The binder covers a mostly helical face of the probable RNA polymerase sigma factor rfaY from Pirellulaceae, where hydrophobic patches lie among charged side chains and a loop runs along one edge. All structures and effects described here come from computation and interface scoring, with no experiment behind them.

Target: MNTNTPTAVLAAQWVRAQPAVAAFITSMIPDFHDAEEILQQTAVTATEKFAEYDSERPFIAWAIGLARIEALRFRQSRGRDRHVFDSEMLDLMAEAVEQEHKQAAEVRTALKTCLQKTSGRVRQVHELHYGKGMTPRAIAQHLATTENSIFVALHRARNVLRQCIGQQLSRNEA

Starting binder, a three-helix miniprotein of 74 residues: MEDDEEFKFFADLAREAYRDFIRHARKRGMSEDEIELILSAFARIMERFREDPGSEYVIARLFDKIKEVVRRYR

The two are predicted to dock like this:
């Protein structure tokens, strides 16, 4: 069997992308039946335009782009509030869905890597709170310090790890 | 057990970004209704990916980016 036919390639790519495309549409269109109709229309449009798809670009990004157009047309025809869901906002939402689809395992791996690089107070309070489930009060008693000191340390620990994770993910993009 | 711990960490990151977004949006004059609409949209995205703690981190990053868009709002 030749699995490289355009129909076979589209079907395989669509099956993988559809959950993310559906999530994007549902986030913008509250009515389940309307969202389902837009998803179906997006699939039809993807089939009609597959010859135009640039295979050097991620299929899911292309498919979400199609869904974005369909969702915008739907909202314009219904007179929905467009001030919140302008094109920049829809782009950001599509980016979030695409990144979640591609990067969830990478984010968890990056956290593990960043914890191995982290030492001292940052690692200690993170492990006591998130690893052992200790409350800030219990950690304060354990470390002979104030509860407020632990709140500050946990906030700092989250910021340090957030920054480290972002740096790890940026390196993987290059 | 480890997944629950990672989820809690990432959920805390998202909550902090959520609070920062709300404070920033209010300063830029966005109405409470508009803010809730944005938060509701992201809640629906999160519900779709609930089993993956990495999705909370993606949402936290997204709130940082949306603050730039809201800076231009009005």
């Amino acid at each position: 069997m030749n699995t490289n036919t355009p129909t076979a390639v589209l079907a395989a790519q669509w099956v993988r992308a559809q959950p993310a495309v559906a999530a994007f549409i549902t986030s913008m269109i509250p009515d389940f039946h309307d969202a389902e109709e837009i998803l179906q229309q997006t699939a039809v449009t993807a089939t009609e335009k597959f010859a135009e798809y640039d295979s050097e670009r991620p299929f899911i990004a292309w498919a979400i782009g199609l869904a974005r157009i369909e969702a915008l047309r739907f909202r314009q025809s219904r007179g929905r509030d467009r001030h919140v869901f302008d094109s920049e906002m829809l782009d950001l939402m599509a980016e979030a869905v695409e990144q979640e689809h591609k990067q969830a395992a990478e984010v968890r791996t990056a956290l593990k890597t960043c914890l191995q690089k982290t030492s001292g107070r940052v690692r200690q309070v993170h492990e006591l709170h998130y690893g052992k489930g200790m409350t800030p009060r219990a950690i304060a008693q354990h470390l002979a310090t104030t509860e407020n000191s632990i709140f500050v340390a946990l906030h700092r620990a989250r910021n340090v790890l957030r920054q480290c994770i972002g740096q790890q993910l940026s390196r993987n993009e290059a | 057990m480890e997944d629950d711990e990672e989820f809690k960490f990432f959920a805390d990151l998202a909550r902090e970004a959520y609070r920062d977004f709300i404070r920033h949006a209010r300063k830029r004059g966005m109405s409470e209704d508009e803010i809730e609409l944005i938060l509701s949209a992201f809640a629906r995205i999160m519900e779709r990916f609930r089993e993956d703690p990495g999705s909370e981190y993606v949402i936290a990053r997204l709130f940082d980016k949306i603050k730039e868009v809201v800076r231009r709002y009005r």

Every mutation is in the binder, and each variant is compared with the parent sequence, the best design up to that point.

What happens with Leu37→Glu/Tyr73→Arg? The variant is superior by the score and becomes the parent sequence. On helix 2, Leu37 lay against the target's loop residues Val84 and Phe85; glutamate keeps the Phe85 contact and adds salt bridges to Arg75 and Arg80. On helix 3, Tyr73 had no steady partner, whereas arginine pairs with the target's Asp86 and hydrogen-bonds to the backbone of His83 and Val84. Both complement local charges, though their contributions cannot be separated.

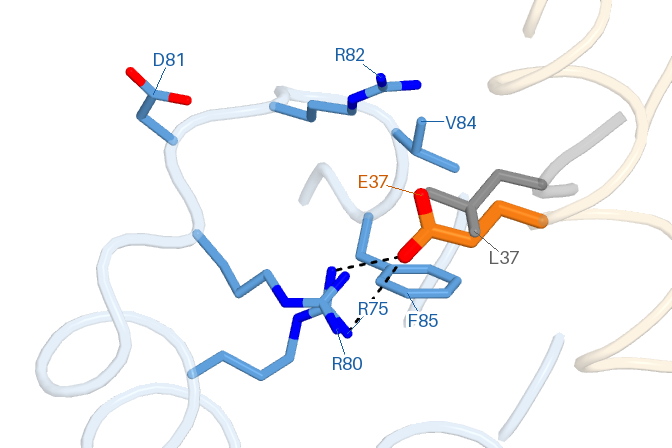
Leu37→Glu near the target's Arg75, Arg80 and Phe85, with the old side chain gray, the new one orange and target residues blue. Dashes in these pictures mark polar contacts in a single prediction; some don't hold up in repeat predictions, and the text doesn't count them.

How does Lys8→Ala/Phe10→Met fare on helix 1? The score is about level, so the parent sequence stays. Alanine still touches the target's Tyr130. Methionine keeps Leu111 but gives up the ring's contacts with the target's Val107 and Ile165, a loss that surprisingly goes unpunished.

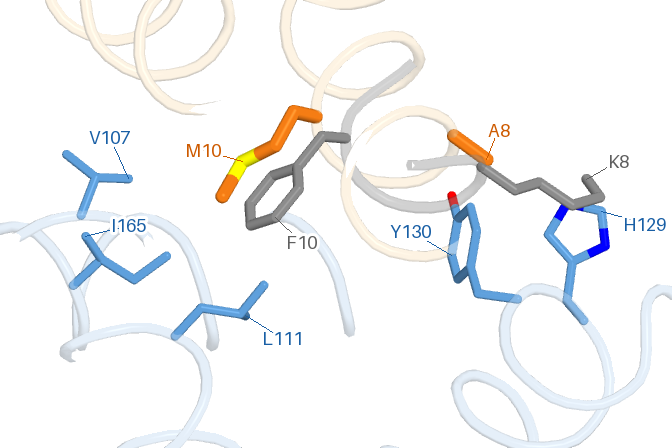
Lys8→Ala/Phe10→Met with the target's Val107, Leu111, Tyr130 and Ile165.

And Glu5→Gln, near the start of the same helix? It is superior by the score and is carried forward. Both side chains rest on the target's Tyr130 and Gly131, but glutamine also hydrogen-bonds to the Gly131 backbone. Its amide can donate a hydrogen bond where a carboxylate cannot, which may explain the gain.

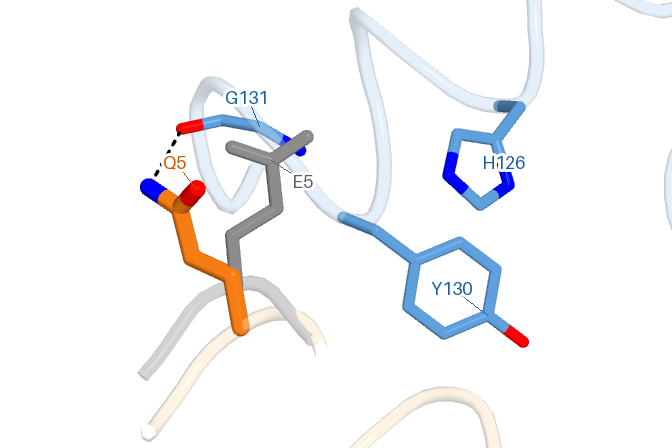
Glu5→Gln beside the target's Tyr130 and Gly131.

What does Glu6→Lys/Glu34→Gln do? By the score it is far inferior, and it is dropped. Glu6 formed a salt bridge with the target's Arg108 and packed against Leu111; lysine hardly reaches either. Position 34, on helix 2, keeps its contact with the target's Val84. A positive charge beside Arg108 is the likelier culprit, although neither mutation is tested alone.

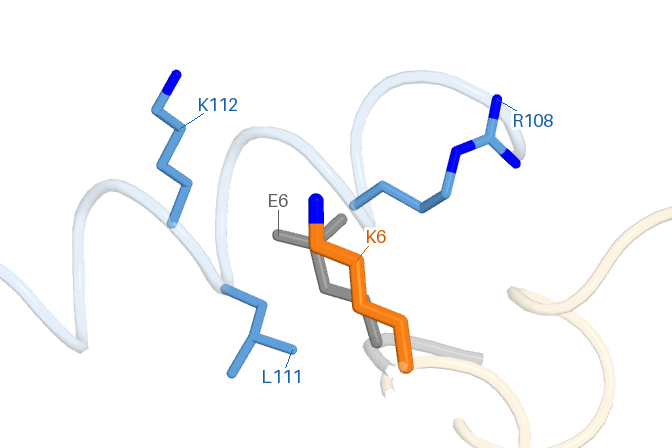
Glu6→Lys by the target's Arg108, Leu111 and Lys112.

Where does Gln5→Tyr lead? To a variant that is inferior by the score, so glutamine stays. Tyrosine still lies on the target's Tyr130 and Gly131 and gains a hydrogen bond to His126. However, the bond to the Gly131 backbone disappears, as does one between binder Glu16 and target His155. The ring's extra reach apparently does not repay those losses.

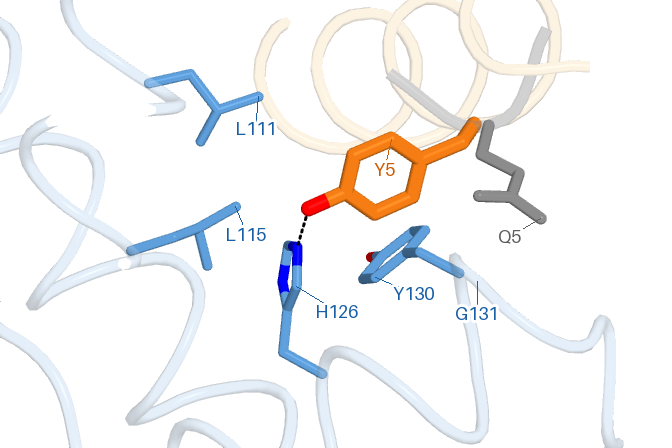
Gln5→Tyr with the target's His126, Tyr130 and Gly131.

How about Phe9→Tyr/Glu16→Gln, both on helix 1? The pair is inferior by the score and is set aside. Phe9 nestles among the target's Leu111, His126, Tyr130, Arg158 and Leu161; tyrosine keeps these contacts and adds hydrogen bonds to the backbone of Arg158 and Arg162. Gln16 trades a salt bridge with the target's Arg158 for hydrogen bonds to it and Asn159. The cost could lie in the lost charge pair or in burying a hydroxyl.

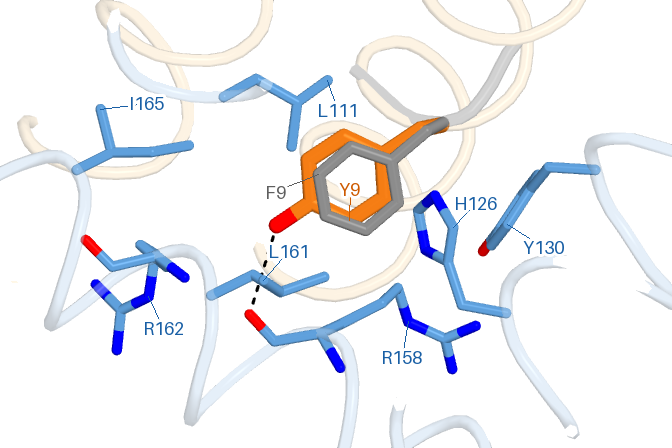
Phe9→Tyr among the target's Leu111, His126, Tyr130, Arg158 and Leu161.

What comes of Asp52→Ile, in the loop before helix 3? The score is essentially unchanged, and the mutation is not kept. Aspartate only grazed the target's Ala104, while isoleucine packs against it. Such a small nonpolar contact seems to be worth little.

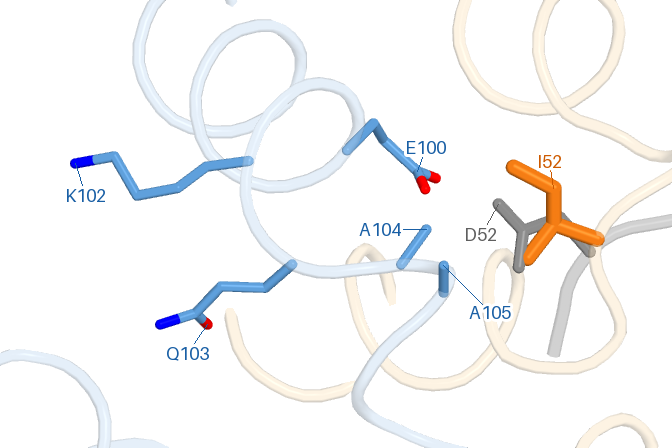
Asp52→Ile near the target's Glu100 and Ala104.

What is the effect of Glu34→Asp/Arg61→Glu? This variant is superior by the score and takes over as the parent sequence. The shorter Asp34 still touches the target's Val84. On helix 3, Arg61 had no lasting contact, but glutamate forms a salt bridge with the target's Arg162. That charge reversal is a plausible cause, though it is not isolated, and binder Arg50 and Ser55 also gain hydrogen bonds to target Glu100.

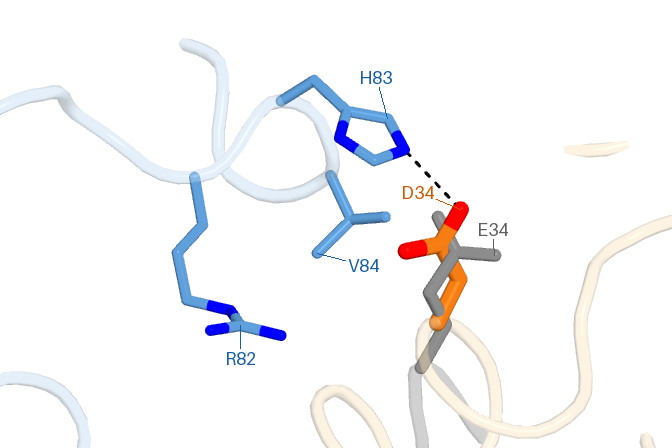
Glu34→Asp beside the target's Arg82, His83 and Val84.

How does Ile45→Leu compare, on helix 2? The score rates it superior, and it is kept. Isoleucine touched the target's Ser27 and Met93, while leucine retains only Ser27, and binder Leu62 replaces Phe42 against Met93. The contacts do not explain the gain, though leucine's greater preference for helices may contribute.

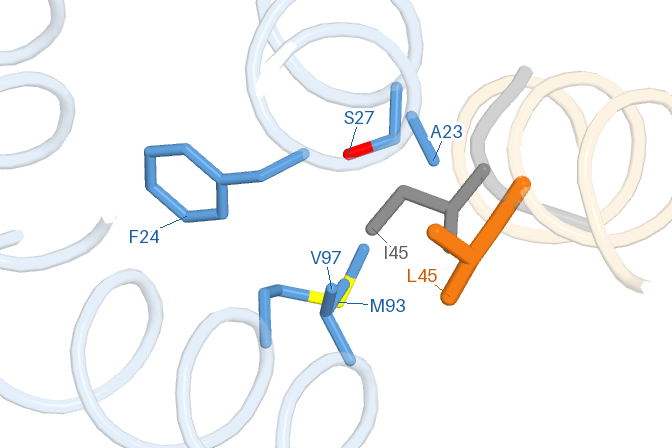
Ile45→Leu with the target's Ser27, Met93 and Val97.

What about Gln5→Glu/Glu6→Ile? It roughly ties with the parent sequence, which is retained. Position 5 loses its hydrogen bond to the target's Gly131 backbone, while isoleucine packs against Arg108 and Leu111 as Glu6 did. Since glutamine was earlier superior at position 5, the two effects may offset each other.

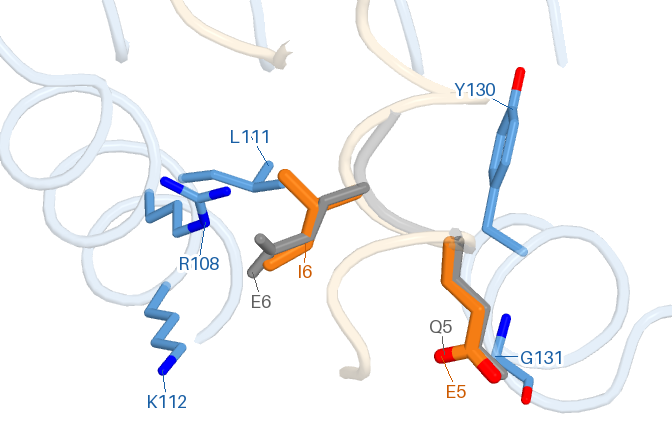
Gln5→Glu/Glu6→Ile with the target's Arg108, Leu111, Tyr130 and Gly131.

What follows from Leu13→Val/Val58→Ile? The result is superior by the score, and both mutations go forward. On helix 1, the smaller Val13 keeps leucine's contacts with the target's Arg158 and Arg162. On helix 3, Ile58 holds on to the target's Ala96, Gln99 and Glu100 and extends to Ala104. Binder Tyr57 also gains hydrogen bonds to the backbone of target Arg162 and Gly166, suggesting that the pair lets helix 3 settle more snugly.

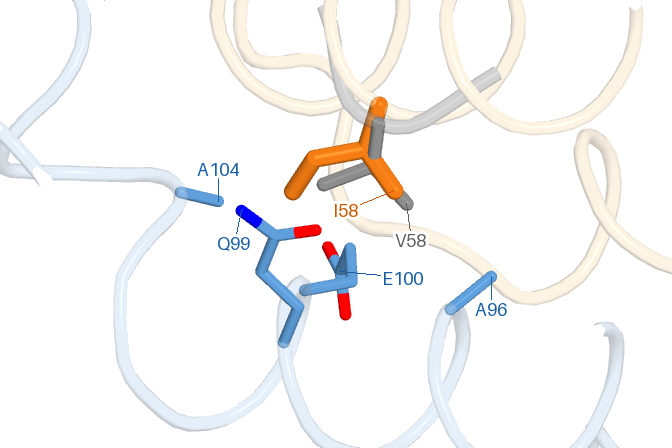
Val58→Ile against the target's Ala96, Gln99, Glu100 and Ala104.

How does Lys27→Glu/Asp52→Val turn out? The score barely moves, and neither mutation is adopted. Position 27, on helix 1, has no steady target contact with either charge. Asp52 by now forms a salt bridge with the target's Arg108, which valine exchanges for packing on Ala104.

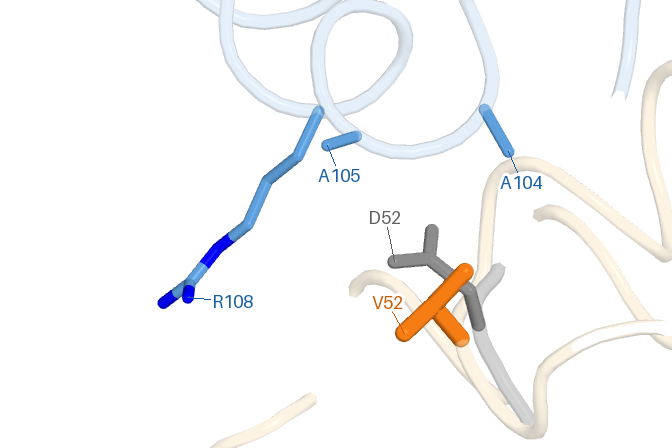
Asp52→Val near the target's Ala104 and Arg108.

And the combination Glu6→Met/Asp52→Val? It is on a par by the score, leaving the parent sequence in place. Both salt bridges to the target's Arg108 go, but methionine lies along Arg108, Leu111 and Lys112, and valine meets Ala104. Nonpolar packing can apparently stand in for these charge pairs.

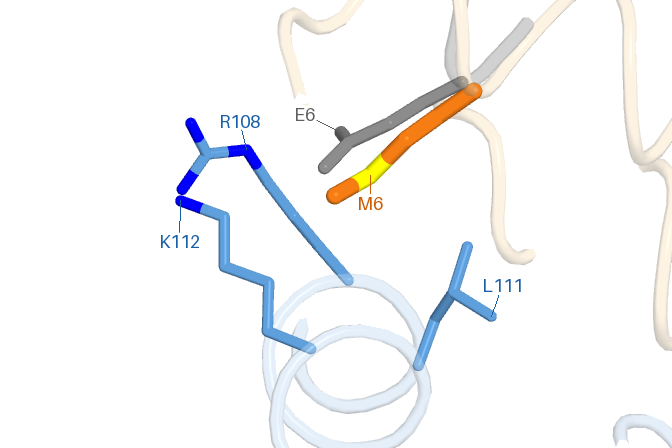
Glu6→Met along the target's Arg108, Leu111 and Lys112.

What does Val69→Leu bring, late in helix 3? No real change in the score, so valine remains. Leucine adds the target's Leu92 to existing contacts with Glu88 and Met89, but binder Ile66 loses Leu92. The packing appears simply to be redistributed.

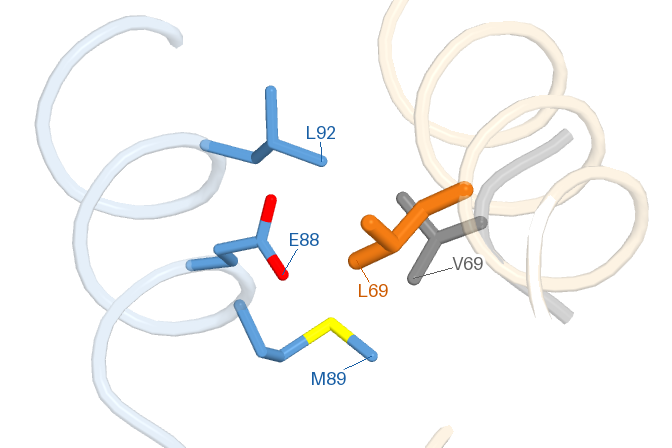
Val69→Leu with the target's Glu88, Met89 and Leu92.

How does Lys8→Arg perform? It scores about the same and is not carried forward. Arginine rests on the target's Tyr130, as lysine did, and adds a hydrogen bond to its backbone. Meanwhile, binder Tyr57 loses its bond to the backbone of target Arg162, perhaps cancelling any gain.

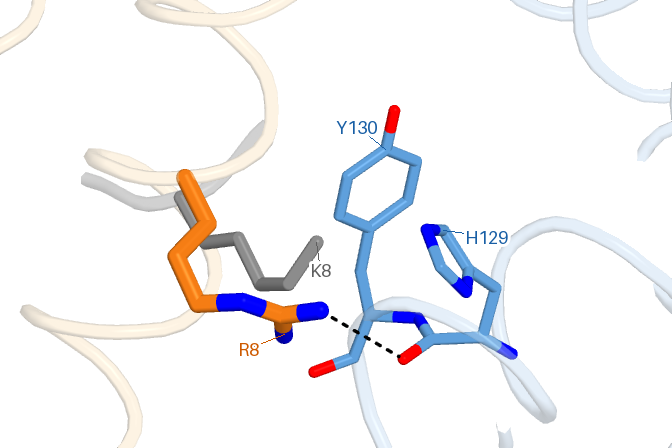
Lys8→Arg beside the target's His129 and Tyr130.

What does Asp52→Val do by itself? It is neither superior nor inferior by the score, and aspartate stays. Once more, a salt bridge with the target's Arg108 gives way to contact with Ala104, so the two appear to be of similar worth.

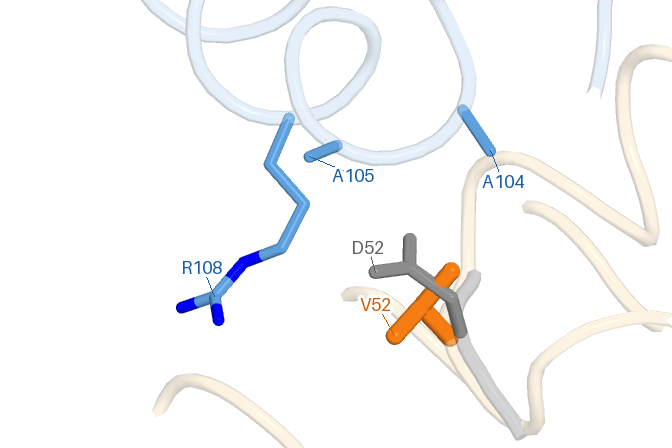
Asp52→Val with the target's Ala104, Ala105 and Arg108.

What is the outcome of Lys8→Arg/Ala11→Ser? The score is much the same, and the parent sequence stands. Arginine again hydrogen-bonds to the backbone of the target's Tyr130, while position 11, also on helix 1, makes no steady target contact before or after. Position 8 seems tolerant of quite different side chains.

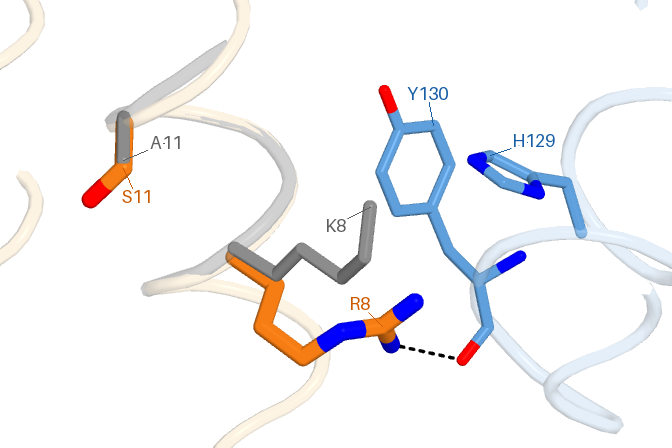
Lys8→Arg/Ala11→Ser near the target's His129 and Tyr130.

The best design overall carries Glu5→Gln/Leu13→Val/Glu34→Asp/Leu37→Glu/Ile45→Leu/Val58→Ile/Arg61→Glu/Tyr73→Arg. It is far superior to the starting binder by the score, and its interface is predicted with confidence.

Final sequence: MEDDQEFKFFADVAREAYRDFIRHARKRGMSEDDIEEILSAFARLMERFREDPGSEYIIAELFDKIKEVVRRRR

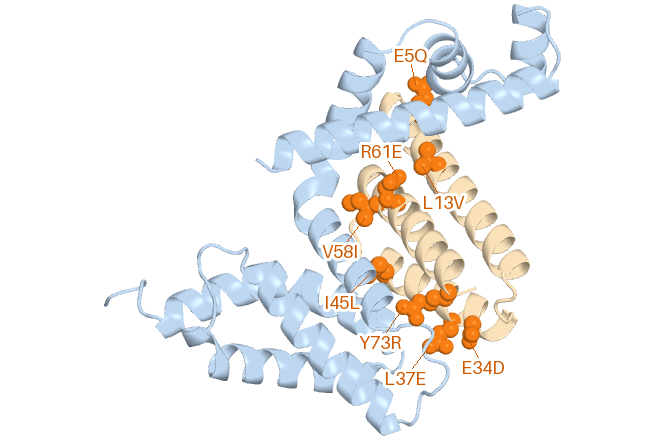
The whole final complex, with the target pale blue, the binder pale orange and side chains that differ from the start as orange spheres.

For this target, the predictions favor a nonpolar core bordered by matched charges. Binder Phe9, Phe10 and Tyr57 cover the patch around target Leu111 and Ile165, while Phe42, Leu45, Ile58, Leu62 and Ile66 line the target helix from Met89 to Val97. Valine at binder position 13 and isoleucine at 58 are favored as a pair. Acidic side chains suit binder positions 16, 37 and 61, facing target Arg158, the Arg75 and Arg80 cluster, and Arg162, respectively. Arginine suits position 73, opposite target Asp86, and glutamine suits position 5, where it can hydrogen-bond to the target's backbone.

Binder positions 8, 52 and 69 leave some freedom, and position 6 appears to accept either an acidic or a nonpolar side chain. The predictions argue against tyrosine at 5, against tyrosine at 9 combined with glutamine at 16, and most strongly against lysine at 6 combined with glutamine at 34, probably because it sets a positive charge beside the target's Arg108.